# Reshaping a minibinder for Avd

The starting design is an 81-residue minibinder that lays two helices against a largely helical face of its target, the archaeal diversity-generating retroelement protein Avd.

Target sequence: MLFDLKLYKETYNFLLYIYPEINKFPKSDKYSLGEDIKKTTISLMSNIVLFSKHNENTLKEADKNLELLRIYIRLSFDLKIISFKKYEVISRQLNDIGNLLGGLLKQKI

Starting design: SIAELEALADKIIDQISDADDELQKLRQELKEVKANADDNDDAEEEMDEIHAKIAKQKLKIIALFPRLFQVYEALEEEENQ

The two are predicted to dock like this:
Amino acid sequence: MLFDLKLYKETYNFLLYIYPEINKFPKSDKYSLGEDIKKTTISLMSNIVLFSKHNENTLKEADKNLELLRIYIRLSFDLKIISFKKYEVISRQLNDIGNLLGGLLKQKI
Amino acid sequence: SIAELEALADKIIDQISDADDELQKLRQELKEVKANADDNDDAEEEMDEIHAKIAKQKLKIIALFPRLFQVYEALEEEENQ
Repeated sequence: MLFDLKLYKETYNFLLYIYPEINKFPKSDKYSLGEDIKKTTISLMSNIVLFSKHNENTLKEADKNLELLRIYIRLSFDLKIISFKKYEVISRQLNDIGNLLGGLLKQKI
Repeated sequence: SIAELEALADKIIDQISDADDELQKLRQELKEVKANADDNDDAEEEMDEIHAKIAKQKLKIIALFPRLFQVYEALEEEENQ
């Protein structure tokens, strides 16, 4: 219960942060890499909500989506789409989410 | 109360789960229409209708995220009192 509440809130706050940042992307990146980031974030949110209705495979999908987000964000930085400061902020948020998700995966729920 | 908030959270999660189940059904329908497209002159129109239904279910789910967030904020507040 406590991990579920914290994990949901941290991931929802990330969604609120990342959507306006993607709207600042150059047009071509907004509709390619930016769309991939948005879709993956929504999938992660759905995985987190639905894990209580599903087995641990839903949490494994969440972990896979989180790794995709890390890759997309690093690519955004390497391509100079986001600044190093933005990259640091986003990386900390993803690390916090990952720590909470890892805790749930160890509980096998 | 905590019990009321937990019941509300469960209700919202059930609504998201129901919409997700509908999404899985719609995705299966889309696969079937695609698989039979050569035999169906109306396949493109049917796929467009299914895509619209998929989009509606996705929006339903996304719209519920802030409701669940509010309930979880309230639960955390009650636990701190």

On the binder's first helix, Ile13, Ile16 and Asp20 cover a patch formed by target Val49, Leu50 and Lys53. On the second, Phe65, Phe69 and Tyr72 gather around target Tyr8 and Tyr12.

All structures and shifts in binding described here are computed, and none has been checked by experiment. Each trial modifies the parent, meaning the best design so far. Changes are always in the binder.

## Trial 1

What do Arg27His, His51Arg, Ala55Asp and Pro66Lys do together?

Prediction: The design is predicted to bind more tightly and becomes the parent. His27 reaches target Lys39, where arginine had no lasting contact, and Lys66 rests on target Tyr12 as proline did. Arg51 finds no regular partner, while Asp55 sits near the like charge of target Glu35. Removing proline may steady the second helix, but no single change can be credited.

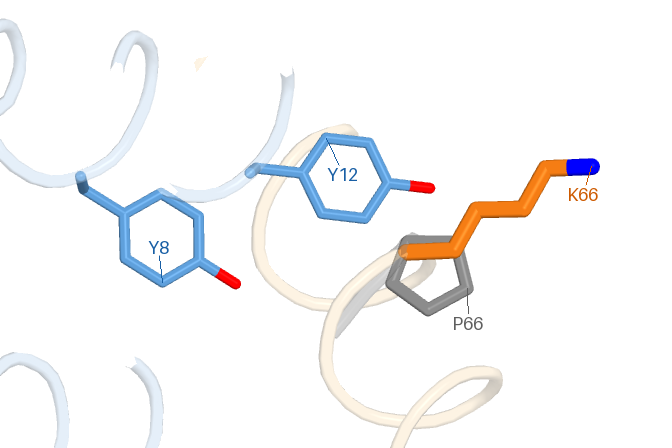
Pro66Lys near target Tyr8 and Tyr12, with the old side chain gray, the new one orange and target residues blue. In every panel, a dashed line is a polar contact in that particular model; a bond that most other predictions lack is treated as absent in the text.

## Trial 2

How does Lys58Gln, on the second helix, affect binding?

Prediction: Predicted affinity increases, and the change is kept. Lysine formed a salt bridge with target Glu35 and leaned on Ile42. Glutamine still touches Ile42 and hydrogen-bonds to target Tyr19, Glu35 and Lys38. Its neutral amide both donates and accepts hydrogen bonds, which probably suits this patch of mixed charge. Binder Glu44 and Asp48 also gain salt bridges to target Lys27.

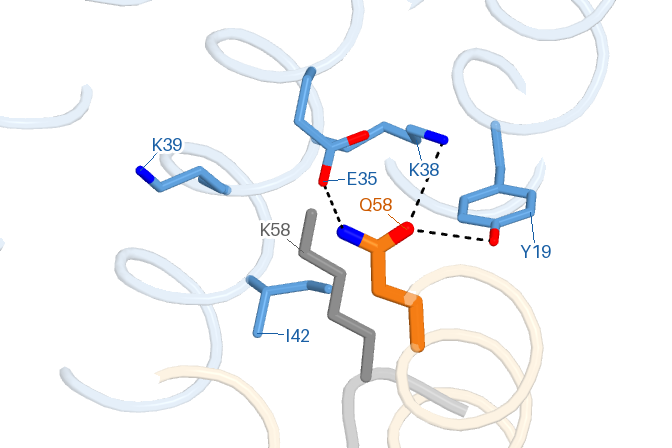
Lys58Gln among target Tyr19, Glu35, Lys38 and Ile42.

## Trial 3

What follows from Arg51Val, earlier in the same helix?

Prediction: This is a poorer predicted binder, so the parent stays. Valine retains arginine's contact with target Tyr31 and removes a positive charge near target Lys27, yet the binder's salt bridges to that lysine disappear. Valine's branched side chain is less at home in a helix, which may contribute.

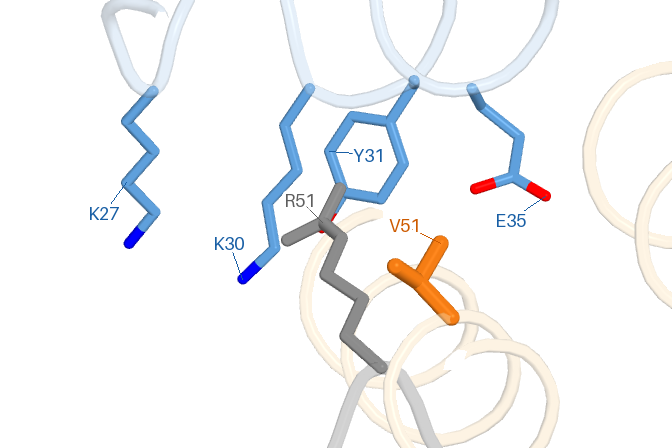
Arg51Val beside target Lys27, Tyr31 and Glu35.

## Trial 4

How does the combination of Arg51Trp, Asp55Leu, Leu68Ser and Glu76Val fare?

Prediction: It comes out far behind in the prediction and is dropped. Trp51 lies against target Tyr31 and Glu35, and Val76 still meets target Leu5. Leu55, however, loses aspartate's hydrogen bonding to target Tyr19. Ser68 trades leucine's packing against target Tyr8 and Val49 for a hydrogen bond to Tyr8. Losing that nonpolar cover is a plausible cost, though the changes cannot be separated.

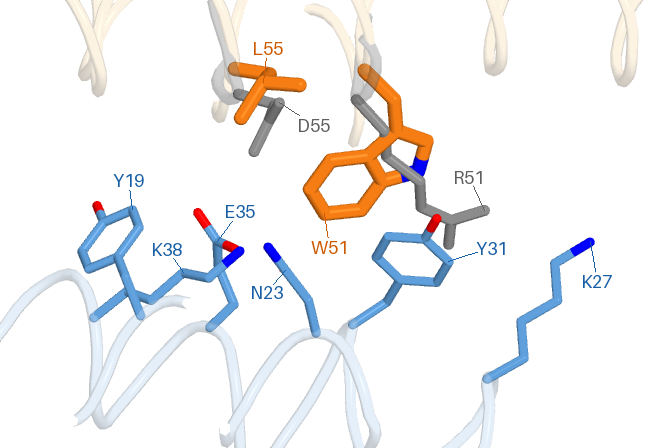
Arg51Trp and Asp55Leu with target Tyr19, Lys27, Tyr31 and Glu35.

## Trial 5

Does His27Tyr, on the first helix, shift the balance?

Prediction: Predicted affinity is about the same, and the parent keeps histidine. Either ring hydrogen-bonds to target Glu35 and rests against Lys39, so tyrosine seems to do the same job. Its added packing on Glu35 brings no evident benefit.

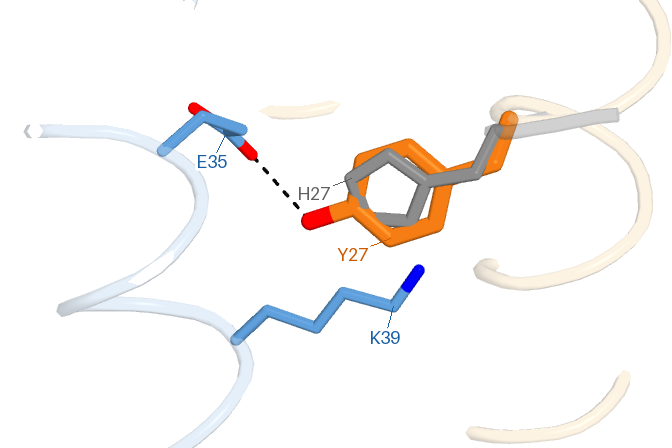
His27Tyr next to target Glu35 and Lys39.

## Trial 6

What is the effect of Gln58Pro?

Prediction: The variant is predicted to bind far more weakly and is set aside. Glutamine's hydrogen bonds to target Tyr19, Glu35 and Lys38 vanish, and proline only grazes Tyr19. Proline also lacks the backbone NH that a helix relies on, so distortion may compound the loss.

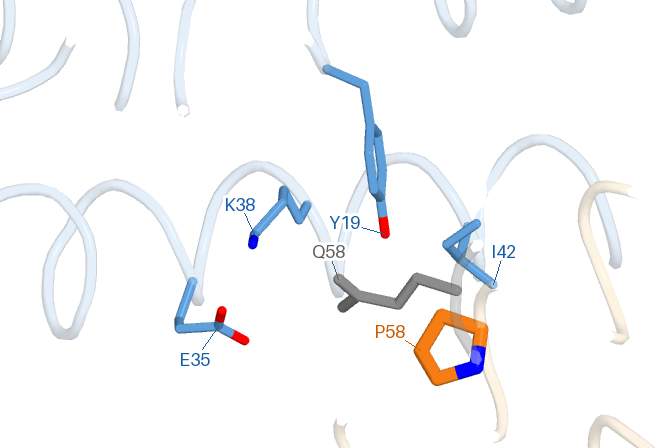
Gln58Pro facing target Tyr19, Glu35, Lys38 and Ile42.

## Trial 7

Where does Asp10Leu, early in the first helix, leave the design?

Prediction: It comes out roughly level in the prediction and is not adopted. Aspartate only brushed target Lys53, and leucine finds no lasting partner. The position appears too peripheral for a nonpolar side chain to gain anything.

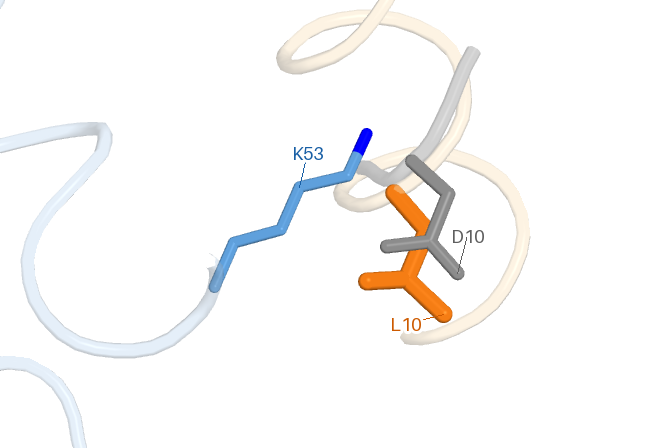
Asp10Leu near target Lys53.

## Trial 8

What happens with Phe65Leu, on the second helix?

Prediction: Predicted binding hardly moves, and Phe65 stays. The ring touched target Tyr12, Leu15, Met45 and Val49, whereas leucine touches Tyr8, Tyr12 and Met45. The backbone hydrogen bond to target Tyr8 survives. A branched nonpolar side chain can apparently fill enough of this hydrophobic site to stand in for the ring.

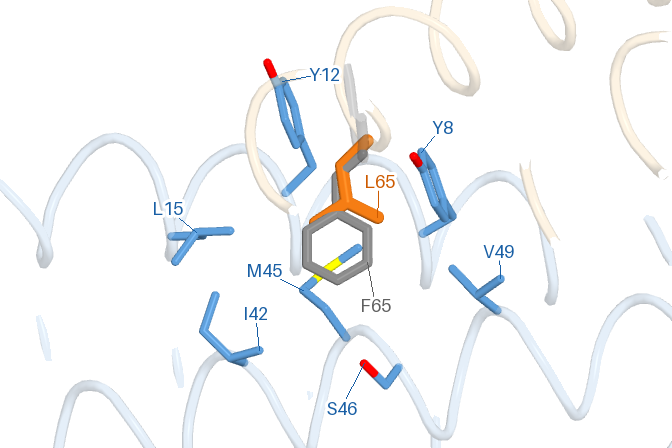
Phe65Leu amid target Tyr8, Tyr12, Leu15, Met45 and Val49.

## Trial 9

How does a design with Asp55Arg, Gln58Leu, Leu59Ala and Tyr72Asn compare with the parent?

Prediction: Predicted affinity decreases sharply, and none of the changes is kept. Arg55 and Leu58 lose the hydrogen bonds to target Tyr19, and Ala59 no longer reaches that ring. Asn72 keeps tyrosine's contact with target Leu5 but loses Tyr8. The combined retreat from Tyr19 may explain much of the drop, although each change's share is unknown.

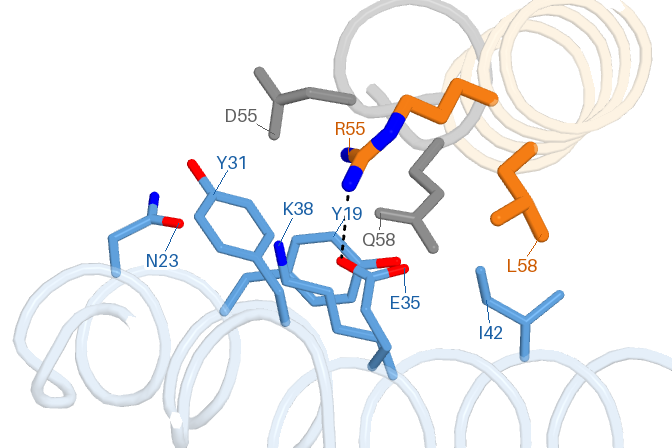
Gln58Leu and Asp55Arg with target Tyr19, Tyr31, Glu35 and Ile42.

## Trial 10

What does Lys66Met do?

Prediction: The result is a comparable predicted binder, leaving the parent in place. Methionine lies against target Tyr12 just as lysine did. This suggests that the contact depends on the nonpolar length of the side chain and has little need of a charged tip.

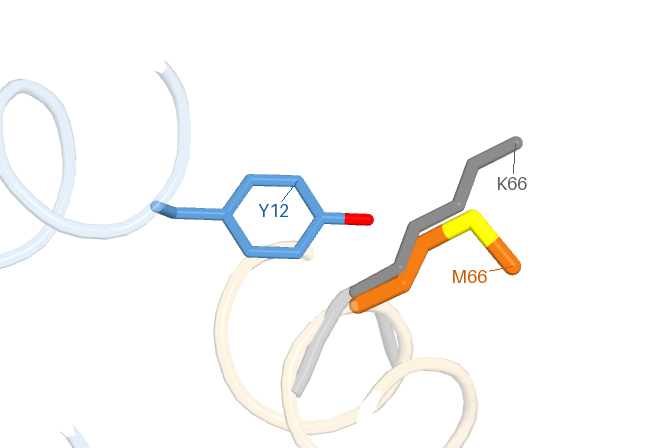
Lys66Met beside target Tyr12.

## Trial 11

How does binding respond to Asp20Met, on the first helix?

Prediction: This design comes out ahead in the prediction and is the new parent. Aspartate hydrogen-bonded to target Ser46, while methionine packs against both Ser46 and Ile42. Binder Phe65 also gains contact with that serine, though Gln58 lets go of target Lys38. A flexible nonpolar chain probably suits the surface around Ile42 better than a carboxylate, which is costly to shield from water.

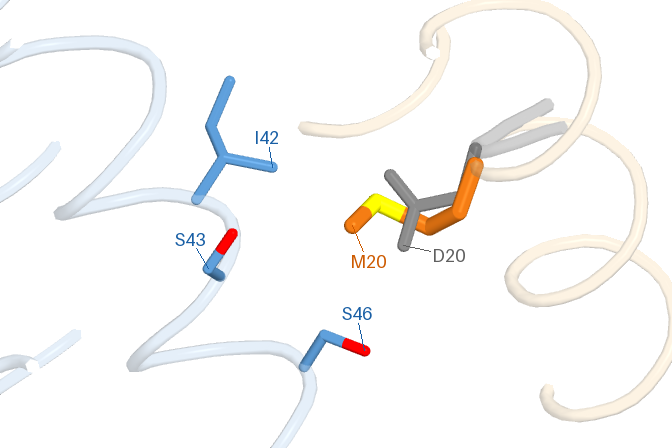
Asp20Met alongside target Ile42, Ser43 and Ser46.

## Trial 12

What results from combining Asp48Asn, Gln58Val, Phe65Tyr and Glu79Arg?

Prediction: A much poorer predicted binder results, and it is discarded. Asn48 gives up the salt bridge to target Lys27. Val58 touches target Tyr19 but loses the hydrogen bonds to it and to Glu35. Tyr65 keeps most of phenylalanine's packing and hydrogen-bonds to the backbone of target Ser46, while position 79 still only skims target Met1. Losing Gln58 is a likely contributor, but is not isolated here.

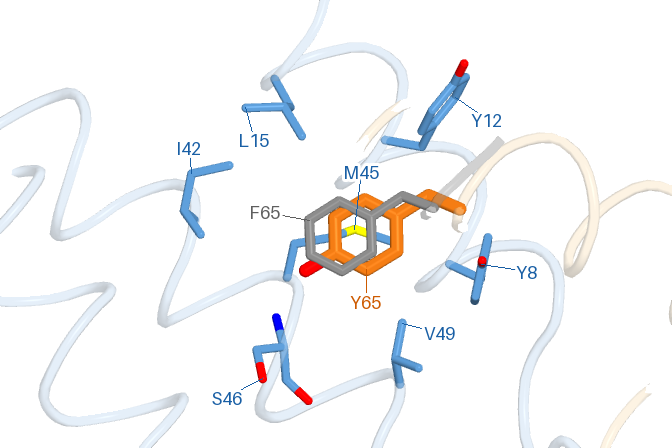
Phe65Tyr among target Tyr12, Leu15, Met45, Ser46 and Val49.

## Trial 13

What comes of reversing a charge with Asp55Lys?

Prediction: Predicted affinity is essentially unchanged, so Asp55 remains. Aspartate hydrogen-bonded to target Tyr19, whereas lysine makes only glancing contact with Tyr19 and Asn23. Binder Asp48 also loses its salt bridge to target Lys27. These polar interactions seem dispensable, perhaps because water can replace them.

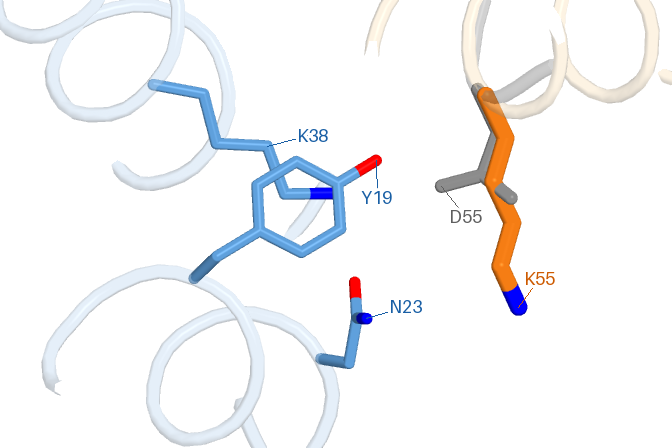
Asp55Lys near target Tyr19, Asn23 and Lys38.

## Trial 14

How do His27Phe, Asp42Asn, Lys66Arg and Glu79Met perform as a set?

Prediction: They finish about even with the parent in the prediction and are not carried forward. Phe27 loses histidine's hydrogen bond to target Glu35 but lies against Glu35 and Lys39. Arg66 preserves the contact with target Tyr12. Neither Asn42, in the binder's loop, nor Met79 holds on to the target. The packing is largely conserved, though small opposing effects could be cancelling.

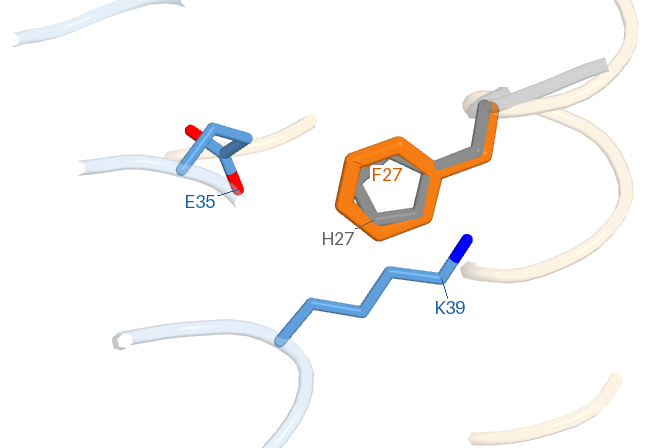
His27Phe beside target Glu35 and Lys39.

## Trial 15

Does Glu76Phe, late in the second helix, alter binding?

Prediction: The variant is predicted to bind about as tightly as the parent, which is retained. Glutamate and phenylalanine both rest on target Leu5. The ring finds no additional partner, which may be why its nonpolar bulk adds little.

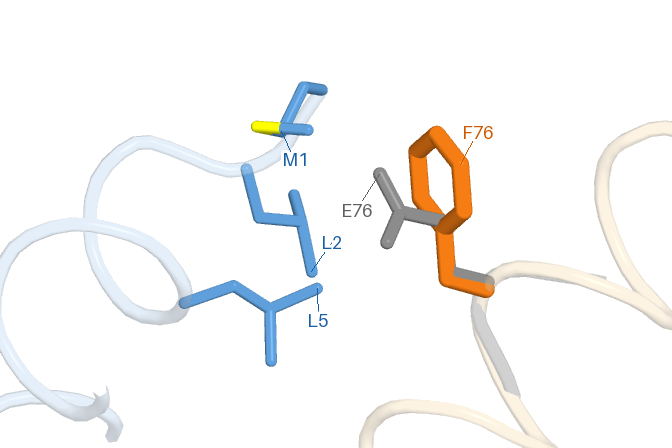
Glu76Phe with target Met1, Leu2 and Leu5.

## Trial 16

What does Phe65Met mean for the interface?

Prediction: Predicted affinity decreases, so phenylalanine is kept. Methionine still reaches target Tyr12, Met45 and Ser46, but loses Leu15, Ile42 and Val49. Leucine was tolerated here in an earlier parent, so losing the ring is an incomplete explanation. Methionine's flexible, unbranched chain may fill the site less well, or the site may differ with binder Met20 present.

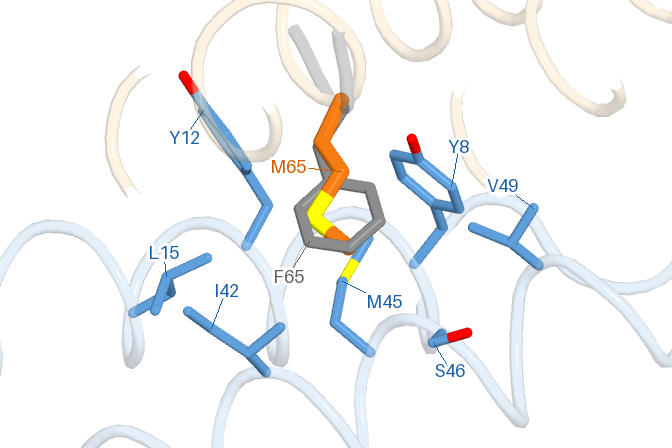
Phe65Met amid target Tyr12, Leu15, Ile42, Met45 and Val49.

## Trial 17

How does Gln58Leu fare by itself?

Prediction: It is predicted to bind more weakly, and the parent stands. Leucine fits against target Tyr19, Lys38 and Ile42 but cannot reproduce glutamine's hydrogen bonds to Tyr19 and Glu35. Since the side chains are similar in size, the amide's polar contacts are the likely difference.

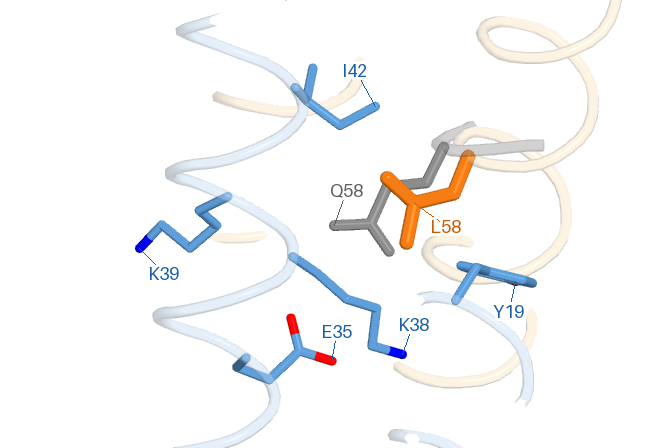
Gln58Leu facing target Tyr19, Glu35, Lys38 and Ile42.

## The final design

The best design overall comes from trial 11 and is a far better predicted binder than the start. It carries Asp20Met, Arg27His, His51Arg, Ala55Asp, Lys58Gln and Pro66Lys, and its interface is modelled with confidence.

Final sequence: SIAELEALADKIIDQISDAMDELQKLHQELKEVKANADDNDDAEEEMDEIRAKIDKQQLKIIALFKRLFQVYEALEEEENQ

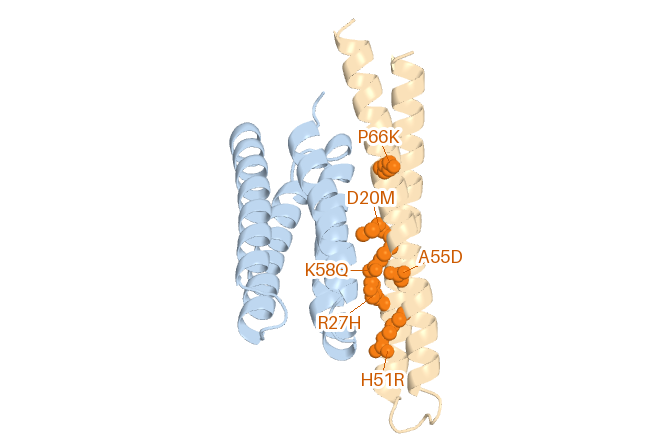
The final complex, with the target pale blue, the binder pale orange and side chains that differ from the start as orange spheres.

## What Avd wants from a binder

The predictions favor glutamine at binder position 58, hydrogen-bonding to target Tyr19 and Glu35, and nonpolar methionine at 20, covering target Ile42 and Ser46. At 65 they favor phenylalanine in the hydrophobic site around target Tyr12 and Met45, with leucine comparable in the one parent where it was tried. Binder Ile13, Leu59, Ile62, Leu68, Phe69 and Tyr72 supply further packing, though none was changed alone.

There is more freedom at binder positions 10, 27, 55, 66 and 76, where the single changes tried leave predicted affinity about level. The predictions argue against proline or leucine at 58, valine at 51 and methionine at 65, and against combinations that strip away hydrogen bonds and packing together.